# Side-chain edits to a minibinder against a Siphonobacter DUF7674 protein

Target, a DUF7674 domain-containing protein from Siphonobacter: MEIRNADVVPLVRTRVPEAQGDLARISPELGPCKVMALLSELTHRFADHHDFIAVKHCFVAADELLADGSHQIRNAVCANYVYSLASLLDRHDESAEVLIHLMPLQLRSEYIRQISNSLP

Starting 79-residue minibinder: SFRFVRRFVEAVERGEAPARELRRLILEAYEEVDAAGDPEKLHYATRGKRGADEFDDDEFMAVARFVARQLRKIEDRRA

Computed backbone of the complex, before any changes:
């Protein structure tokens, strides 16, 4: 069943209990692009604190939206979430290795697609 | 303790996965040590209690390698 814009905020709230405070303050009507940008900020924060469970929860939420979302939602995941993860994943440090292994299939495939397109 | 830490680090460095019943204890030990090094991380230390069960073997080994490296750095600084 296709995920619609109205379903995005509730899905993210359910999948990422670690961010209940942050997510309680956003409007359910917030557009997919802004929700994905917020999720990226949360993912960066969790990764900086080595909270790998919370990072995996963020990745699972994004992966589900990428797999089952409408075209608009899938574009938001690609443009506002996966694209912004580059700053974490391009560090080539100990944390980046963990993050790559935590990425579910659809999310990881999109990341690989993006870095392949950016190569000469 | 140091014996548990040393055995865990050595096993992970050999590529050996810890027994599943030990995985939660390993993550809890790391979170306590990591939080003690940075008091602002204290509220995250309690999130790892059941999280080990959410990682498959590959994911856990990636996390375990990271944890082992951090624990070795901490042990080296204390020596």
């Amino acid at each position: 069943m296709e995920i619609r814009n109205a379903d995005v905020v509730p899905l993210v709230r359910t999948r990422v209990p670690e961010a209940q405070g942050d997510l309680a303050r956003i409007s359910p009507e917030l557009g997919p692009c802004k929700v994905m940008a917020l999720l990226s900020e949360l993912t960066h924060r969790f990764a900086d604190h080595h909270d790998f469970i919370a990072v995996k929860h963020c990745f699972v939420a994004a992966d589900e939206l990428l797999a089952d979302g409408s075209h608009q939602i899938r574009n938001a995941v690609c443009a506002n979430y996966v694209y912004s993860l580059a700053s974490l994943l391009d560090r080539h440090d100990e944390s980046a290795e963990v993050l790559i292994h935590l990425m579910p299939l659809q999310l990881r495939s999109e990341y690989i697609r993006q870095i392949s397109n950016s190569l000469p | 303790s140091f014996r548990f830490v040393r055995r865990f680090v050595e096993a992970v460095e050999r590529g050996e996965a810890p027994a599943r019943e030990l995985r939660r204890l390993i993550l809890e030990a790391y979170e306590e040590v990591d939080a003690a090094g940075d008091p602002e991380k204290l509220h995250y230390a309690t999130r790892g209690k059941r999280g080990a069960d959410e990682f498959d073997d590959d994911e856990f080994m990636a996390v375990a390698r990271f944890v082992a490296r951090q624990l070795r750095k901490i042990e080296d600084r204390r020596a």

The target site combines hydrophobic residues (Phe52, Ile53, Val98, Leu102) with polar and charged ones, including His50, Asp51, Lys56, Glu94, Glu97 and His101. The binder meets it mainly through helix 3, helix 4 and the loop between them. All structures and binding effects here are computed estimates that experiments would have to confirm.

Each variant is made from, and compared with, the best design so far, called the incumbent. Edited positions always belong to the binder.

## D58N and R69K

Both positions lie in helix 4. Asp58 grazes target His101, while Arg69 lies against target Glu94 and forms a salt bridge with it. With the two edits, predicted binding goes down sharply, and the starting design remains the incumbent.

The variant cannot be placed reliably on the target. Asparagine removes a charge and lysine offers less reach than arginine, but either edit could be responsible.

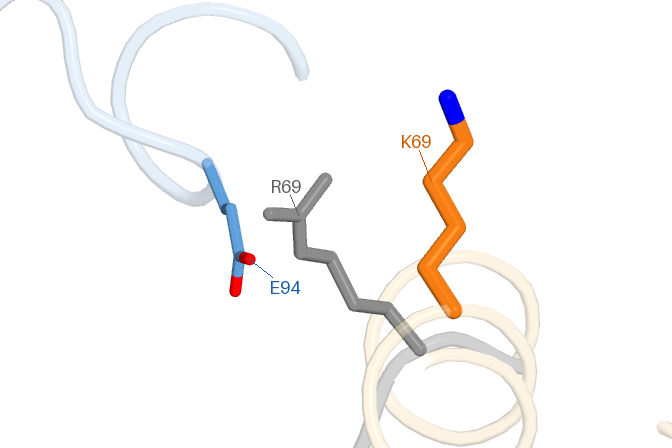
R69K beside target Glu94, with the designs superimposed, the old side chain in gray, the new in orange and the target residue in blue. The close-ups each come from a single predicted structure, whose polar contacts are dashed; only those that persist from model to model count as bonds in the text.

## D34H and F55Y

Asp34 in helix 2 has no lasting target contact. Phe55, in the loop, rests against target Phe52, Ile53, Lys56 and Leu102. The pair leaves predicted binding essentially unchanged and is not kept.

His34 also stays clear of the target, and Tyr55 retains only Ile53 and Leu102. Elsewhere, binder Ala45 gains contacts with target His50 and Phe52, which may offset the losses.

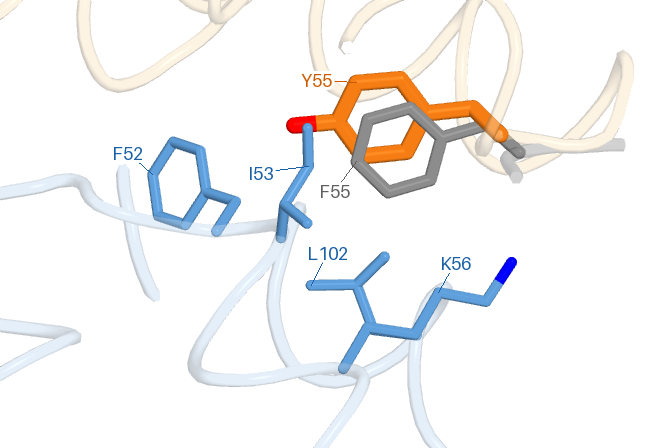
F55Y with target Phe52, Ile53, Lys56 and Leu102.

## P18S

Pro18 sits in a loop and makes no persistent contact with the target. The P18S change greatly helps predicted binding, and this variant becomes the incumbent.

Ser18 is also off the interface, but helix 3 engages differently. Binder Tyr44 and Arg47 now meet target His50, and Arg47 hydrogen-bonds to the backbone of target His49 while giving up its salt bridge with target Asp51. Releasing proline's backbone constraint may let the helices settle differently, an indirect effect at most.

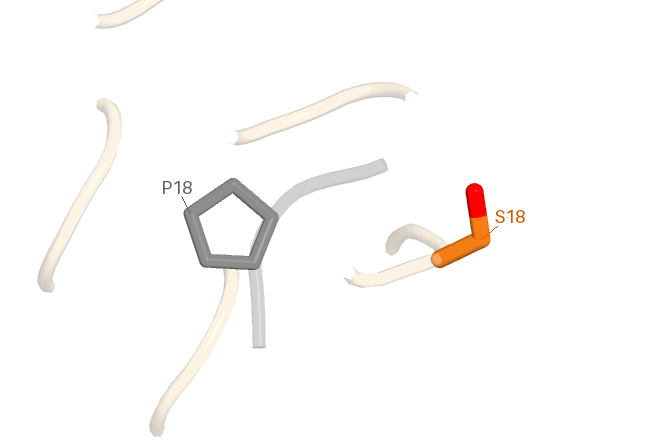
P18S with the designs superimposed and no target residue near enough to draw.

## R50K

Arg50 in helix 3 forms salt bridges with target Glu18 and Asp51 and touches target Ile53. Assessed against the target, variant R50K shows a large loss in predicted affinity and is discarded.

Lys50 holds no steady contact, and binder Arg47 loses its hold on target His49 and His50. Charge alone appears insufficient: arginine's longer, forked side chain is probably better at spanning the acidic groups.

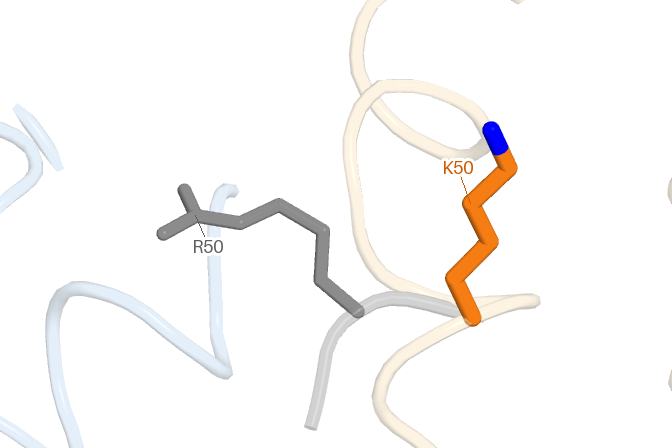
R50K with the designs superimposed and no target residue near enough to draw.

## E59D

Glu59 in helix 4 pairs with target Lys56 in a salt bridge and lies against target Leu102. Modelling of E59D indicates much weaker binding, so the incumbent stands.

No dependable binding arrangement emerges. Aspartate keeps the charge but is one methylene shorter, and may be unable to reach the lysine while covering the leucine.

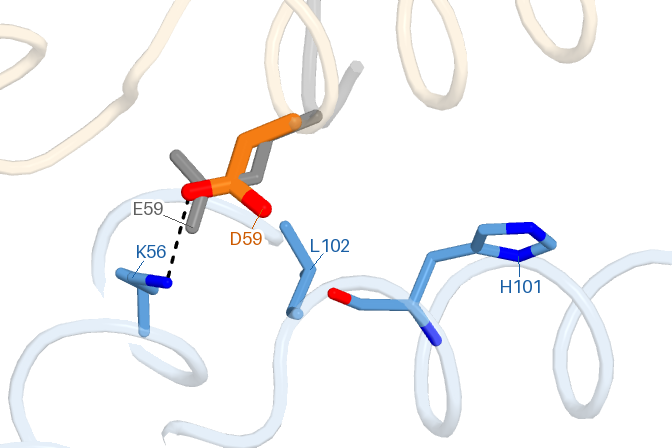
E59D with target Lys56, His101 and Leu102.

## E54Y

Glu54 in helix 3 touches target Ile53 and hydrogen-bonds to target His57. With E54Y, predicted binding falls steeply, and the edit is dropped.

Tyr54 leans on target Lys56 and His57 instead, without the hydrogen bond. Binder Tyr44 and Arg47 both leave target His50, suggesting that the bulky ring shifts helix 3.

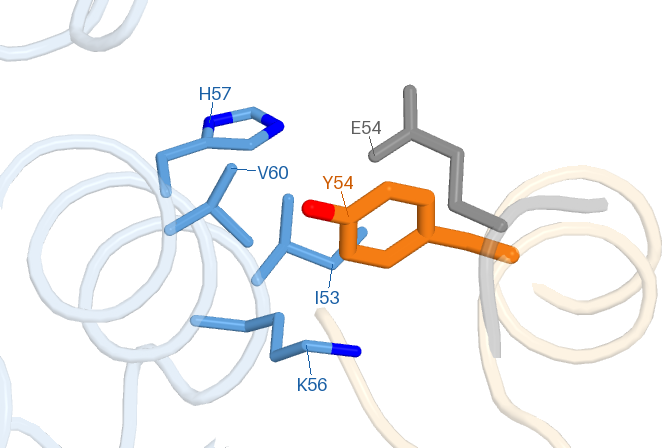
E54Y with target Ile53, Lys56, His57 and Val60.

## V63I and R65M

In helix 4, Val63 sits against target Phe52, and Arg65 only brushes target His101 in the incumbent. Together, these edits are predicted to hurt binding badly, and neither is retained.

Ile63 makes only marginal contact with target Phe52 and Val98, and Met65 has no stable partner. Binder Arg47 again loses target His49 and His50. Extra bulk at 63 or the lost charge at 65 could contribute; this variant cannot separate them.

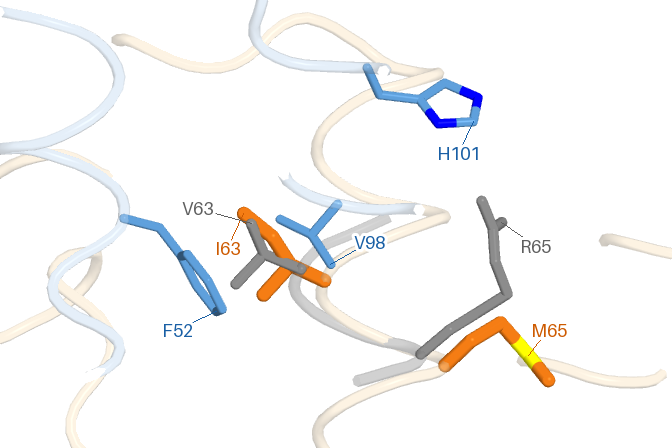
V63I and R65M with target Phe52, Val98 and His101.

## F55W

Loop residue Phe55 covers target Phe52, Ile53, Lys56 and Leu102. The F55W change is strongly detrimental to predicted binding and is set aside.

The model finds no convincing placement for this variant. Tryptophan's fused rings are probably too large for the space between the loop and the target.

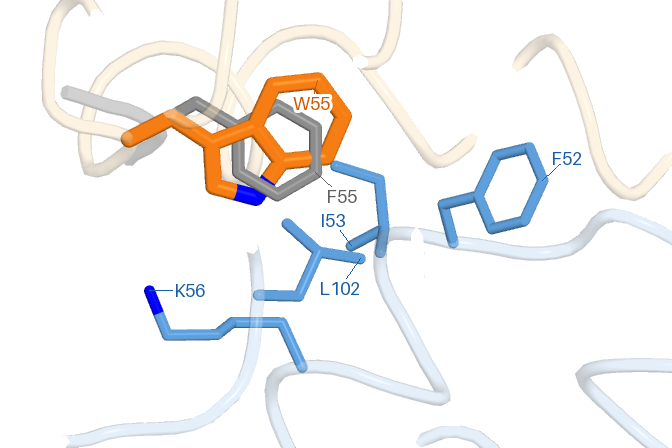
F55W with target Phe52, Ile53, Lys56 and Leu102.

## E59I

This edit replaces Glu59, the helix 4 partner of target Lys56 and Leu102, with a branched hydrocarbon. Variant E59I shows a large drop in computed affinity, leaving the incumbent in place.

Its position on the target is uncertain. Isoleucine could suit the leucine but cannot form the salt bridge. Taken with E59D, this suggests a need for both charge and length.

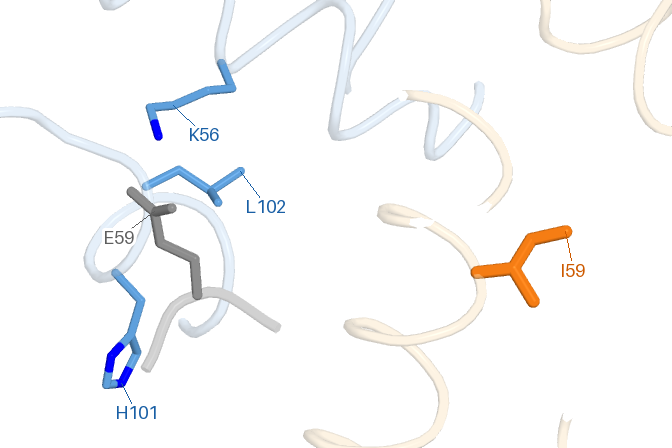
E59I with target Lys56, His101 and Leu102, with the designs superimposed.

## V63I

Val63, the helix 4 contact for target Phe52, is now edited alone. Evaluation of V63I predicts weaker binding, and valine stays.

Ile63 reaches target Val98 as well as Phe52, but binder Arg47 leaves target His49 and His50, and binder Arg50 loses its salt bridge with target Asp51. The added carbon may nudge the binder out of register. The loss is milder than with R65M included, implying that the methionine carries a cost in that pair.

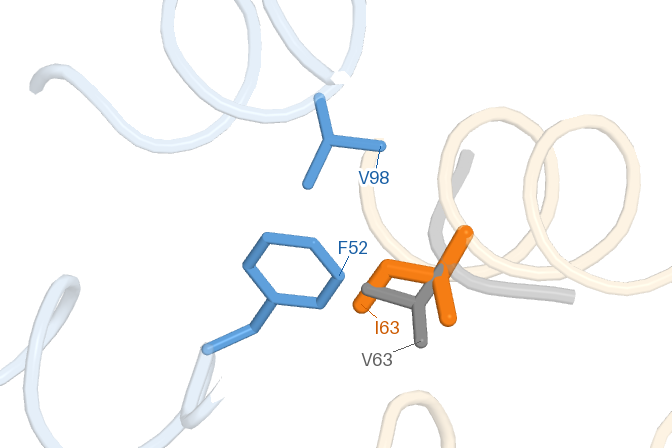
V63I with target Phe52 and Val98.

## F66K

Phe66 in helix 4 nestles among target His50, Phe52, Glu94, Ser95 and Val98. With F66K, predicted binding goes down markedly, and the variant is rejected.

No well-defined complex is obtained. Despite the nearby glutamate, a flexible, charged side chain is likely a poor substitute for a flat ring in this partly hydrophobic patch.

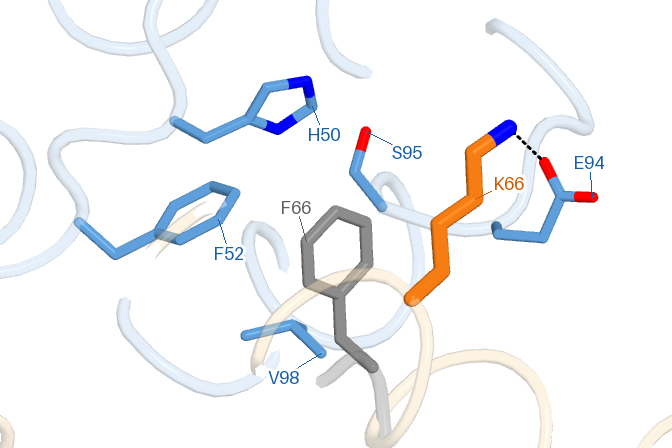
F66K with target His50, Phe52, Glu94, Ser95 and Val98.

## A62V and K73Q

In helix 4, Ala62 touches target His101, and Lys73 forms a salt bridge with target Glu94. These edits make little difference to predicted binding, so the incumbent is unchanged.

Val62 adds contact with target Val98, while Gln73 only skims Glu94 and binder Asp58 loses target His101. Better hydrophobic contact may balance weaker polar contact, though neither edit is tested alone.

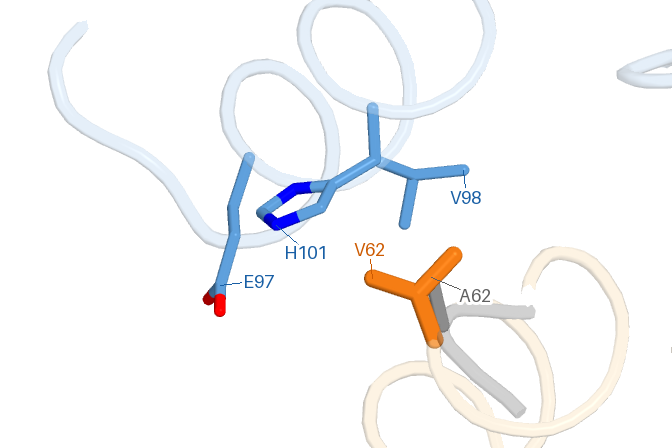
A62V with target Glu97, Val98 and His101.

## F66V

Here valine replaces the Phe66 ring, which spans target His50, Phe52, Glu94, Ser95 and Val98 from helix 4. The F66V change severely hurts predicted binding and is not carried forward.

Val66 keeps His50, Phe52 and Glu94 but no longer reaches Ser95 or Val98. Alongside F66K, this suggests that the position needs a side chain that is both large and nonpolar.

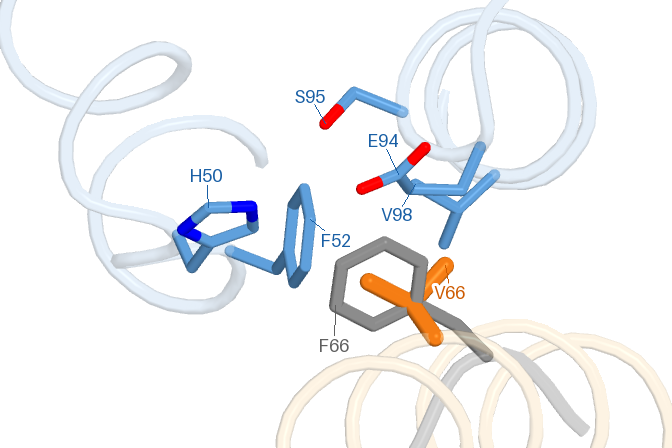
F66V with target His50, Phe52, Glu94, Ser95 and Val98.

## F55L

Leucine replaces Phe55, the loop residue touching target Phe52, Ile53, Lys56 and Leu102. Variant F55L shows a gain in predicted affinity and becomes the incumbent.

Leu55 steadily contacts only Ile53, so added contact does not explain the gain. Since the tyrosine variant is neutral and tryptophan is unfavorable, space may be limited here, with a smaller hydrophobic group fitting more easily.

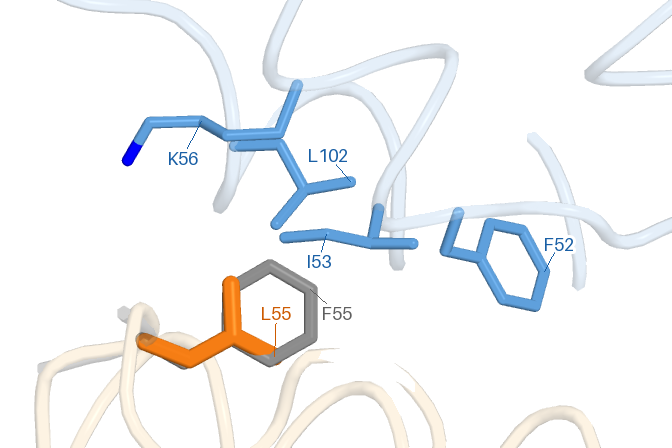
F55L with target Phe52, Ile53, Lys56 and Leu102.

## D58Y

Asp58 in helix 4 is in slight contact with target His101. Evaluation of D58Y predicts far weaker binding, and aspartate is retained.

Tyr58 lies more fully against His101, while binder Tyr44 loses target His50. The ring may tilt the binder, or the charge may matter; the contacts do not clearly explain so large a loss.

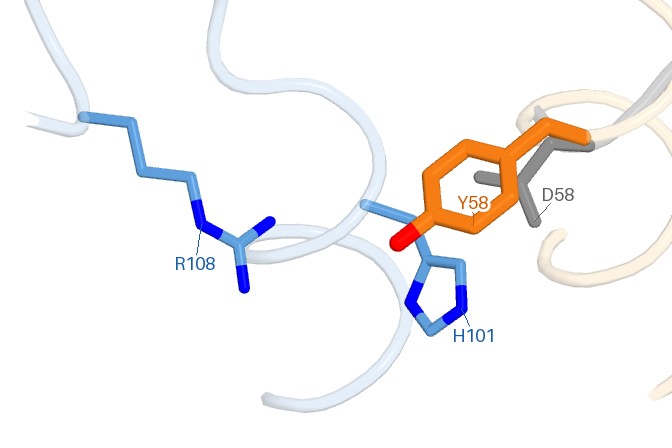
D58Y with target His101 and Arg108.

## G51A and E75L

Gly51 in helix 3 just reaches target Ile53, and Glu75 in helix 4 has no regular target contact. With both edits, predicted binding goes up, and the variant becomes the incumbent.

Ala51 still only grazes Ile53, and Leu75 stays off the interface. Binder Ala62 and Val63 gain target Val98, and binder Arg65 forms a salt bridge with target Glu97, while binder Arg69 and Gln70 lose contacts with target Glu94. Alanine may stabilize helix 3 and leucine may favor helix 4, but neither can be credited separately.

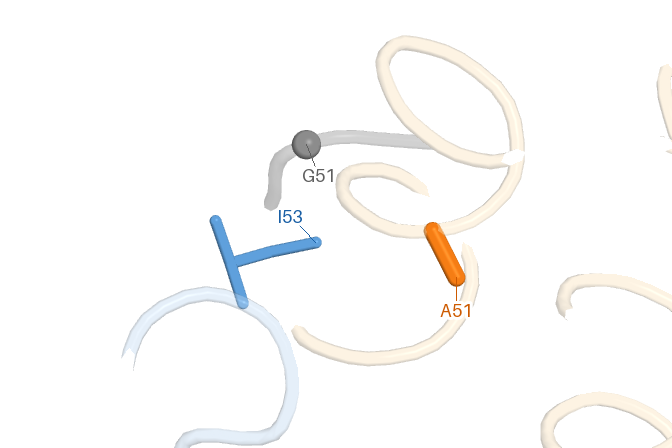
G51A with target Ile53, with the designs superimposed.

## The final design

The best design overall carries P18S, G51A, F55L and E75L: SFRFVRRFVEAVERGEASARELRRLILEAYEEVDAAGDPEKLHYATRGKRAADELDDDEFMAVARFVARQLRKILDRRA

Its interface is modelled with confidence, and it is predicted to bind far better than the starting design.

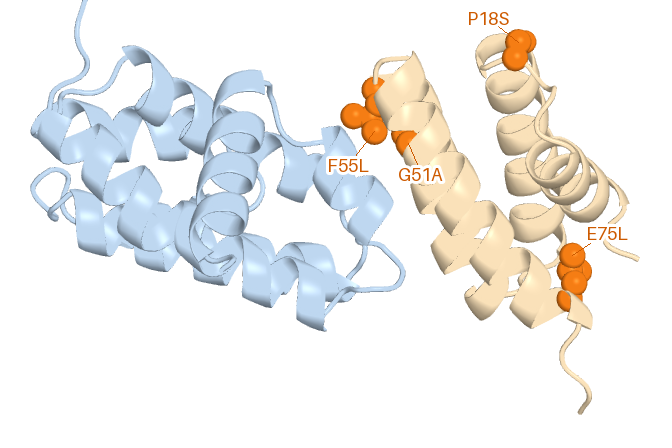
The final complex, with the target in pale blue, the binder in pale orange and side chains that differ from the start as orange spheres.

## What this target wants from a binder

The predictions favor a hydrophobic center with closely fitted side chains. A large nonpolar ring, binder Phe66, covers target His50, Phe52 and Val98. Compact Val63 suits target Phe52, and medium-sized Leu55 meets target Ile53 and Leu102 in the final design.

Around this center, they favor long charged side chains: binder Glu59 for target Lys56, Arg50 over lysine, and Glu54 over tyrosine. Binder Arg65 and Lys73 pair with target Glu97 and Glu94, although the Lys73 bridge may be dispensable. Contact between binder Arg47 and target His49 and His50 appears with the largest predicted gain and disappears in several weaker variants.

The predictions argue against added bulk at binder positions 54, 58 and 63, tryptophan at 55, a shortened or uncharged residue at 59, and a small or charged one at 66. They also favor exploring positions off the interface, as Ser18 illustrates.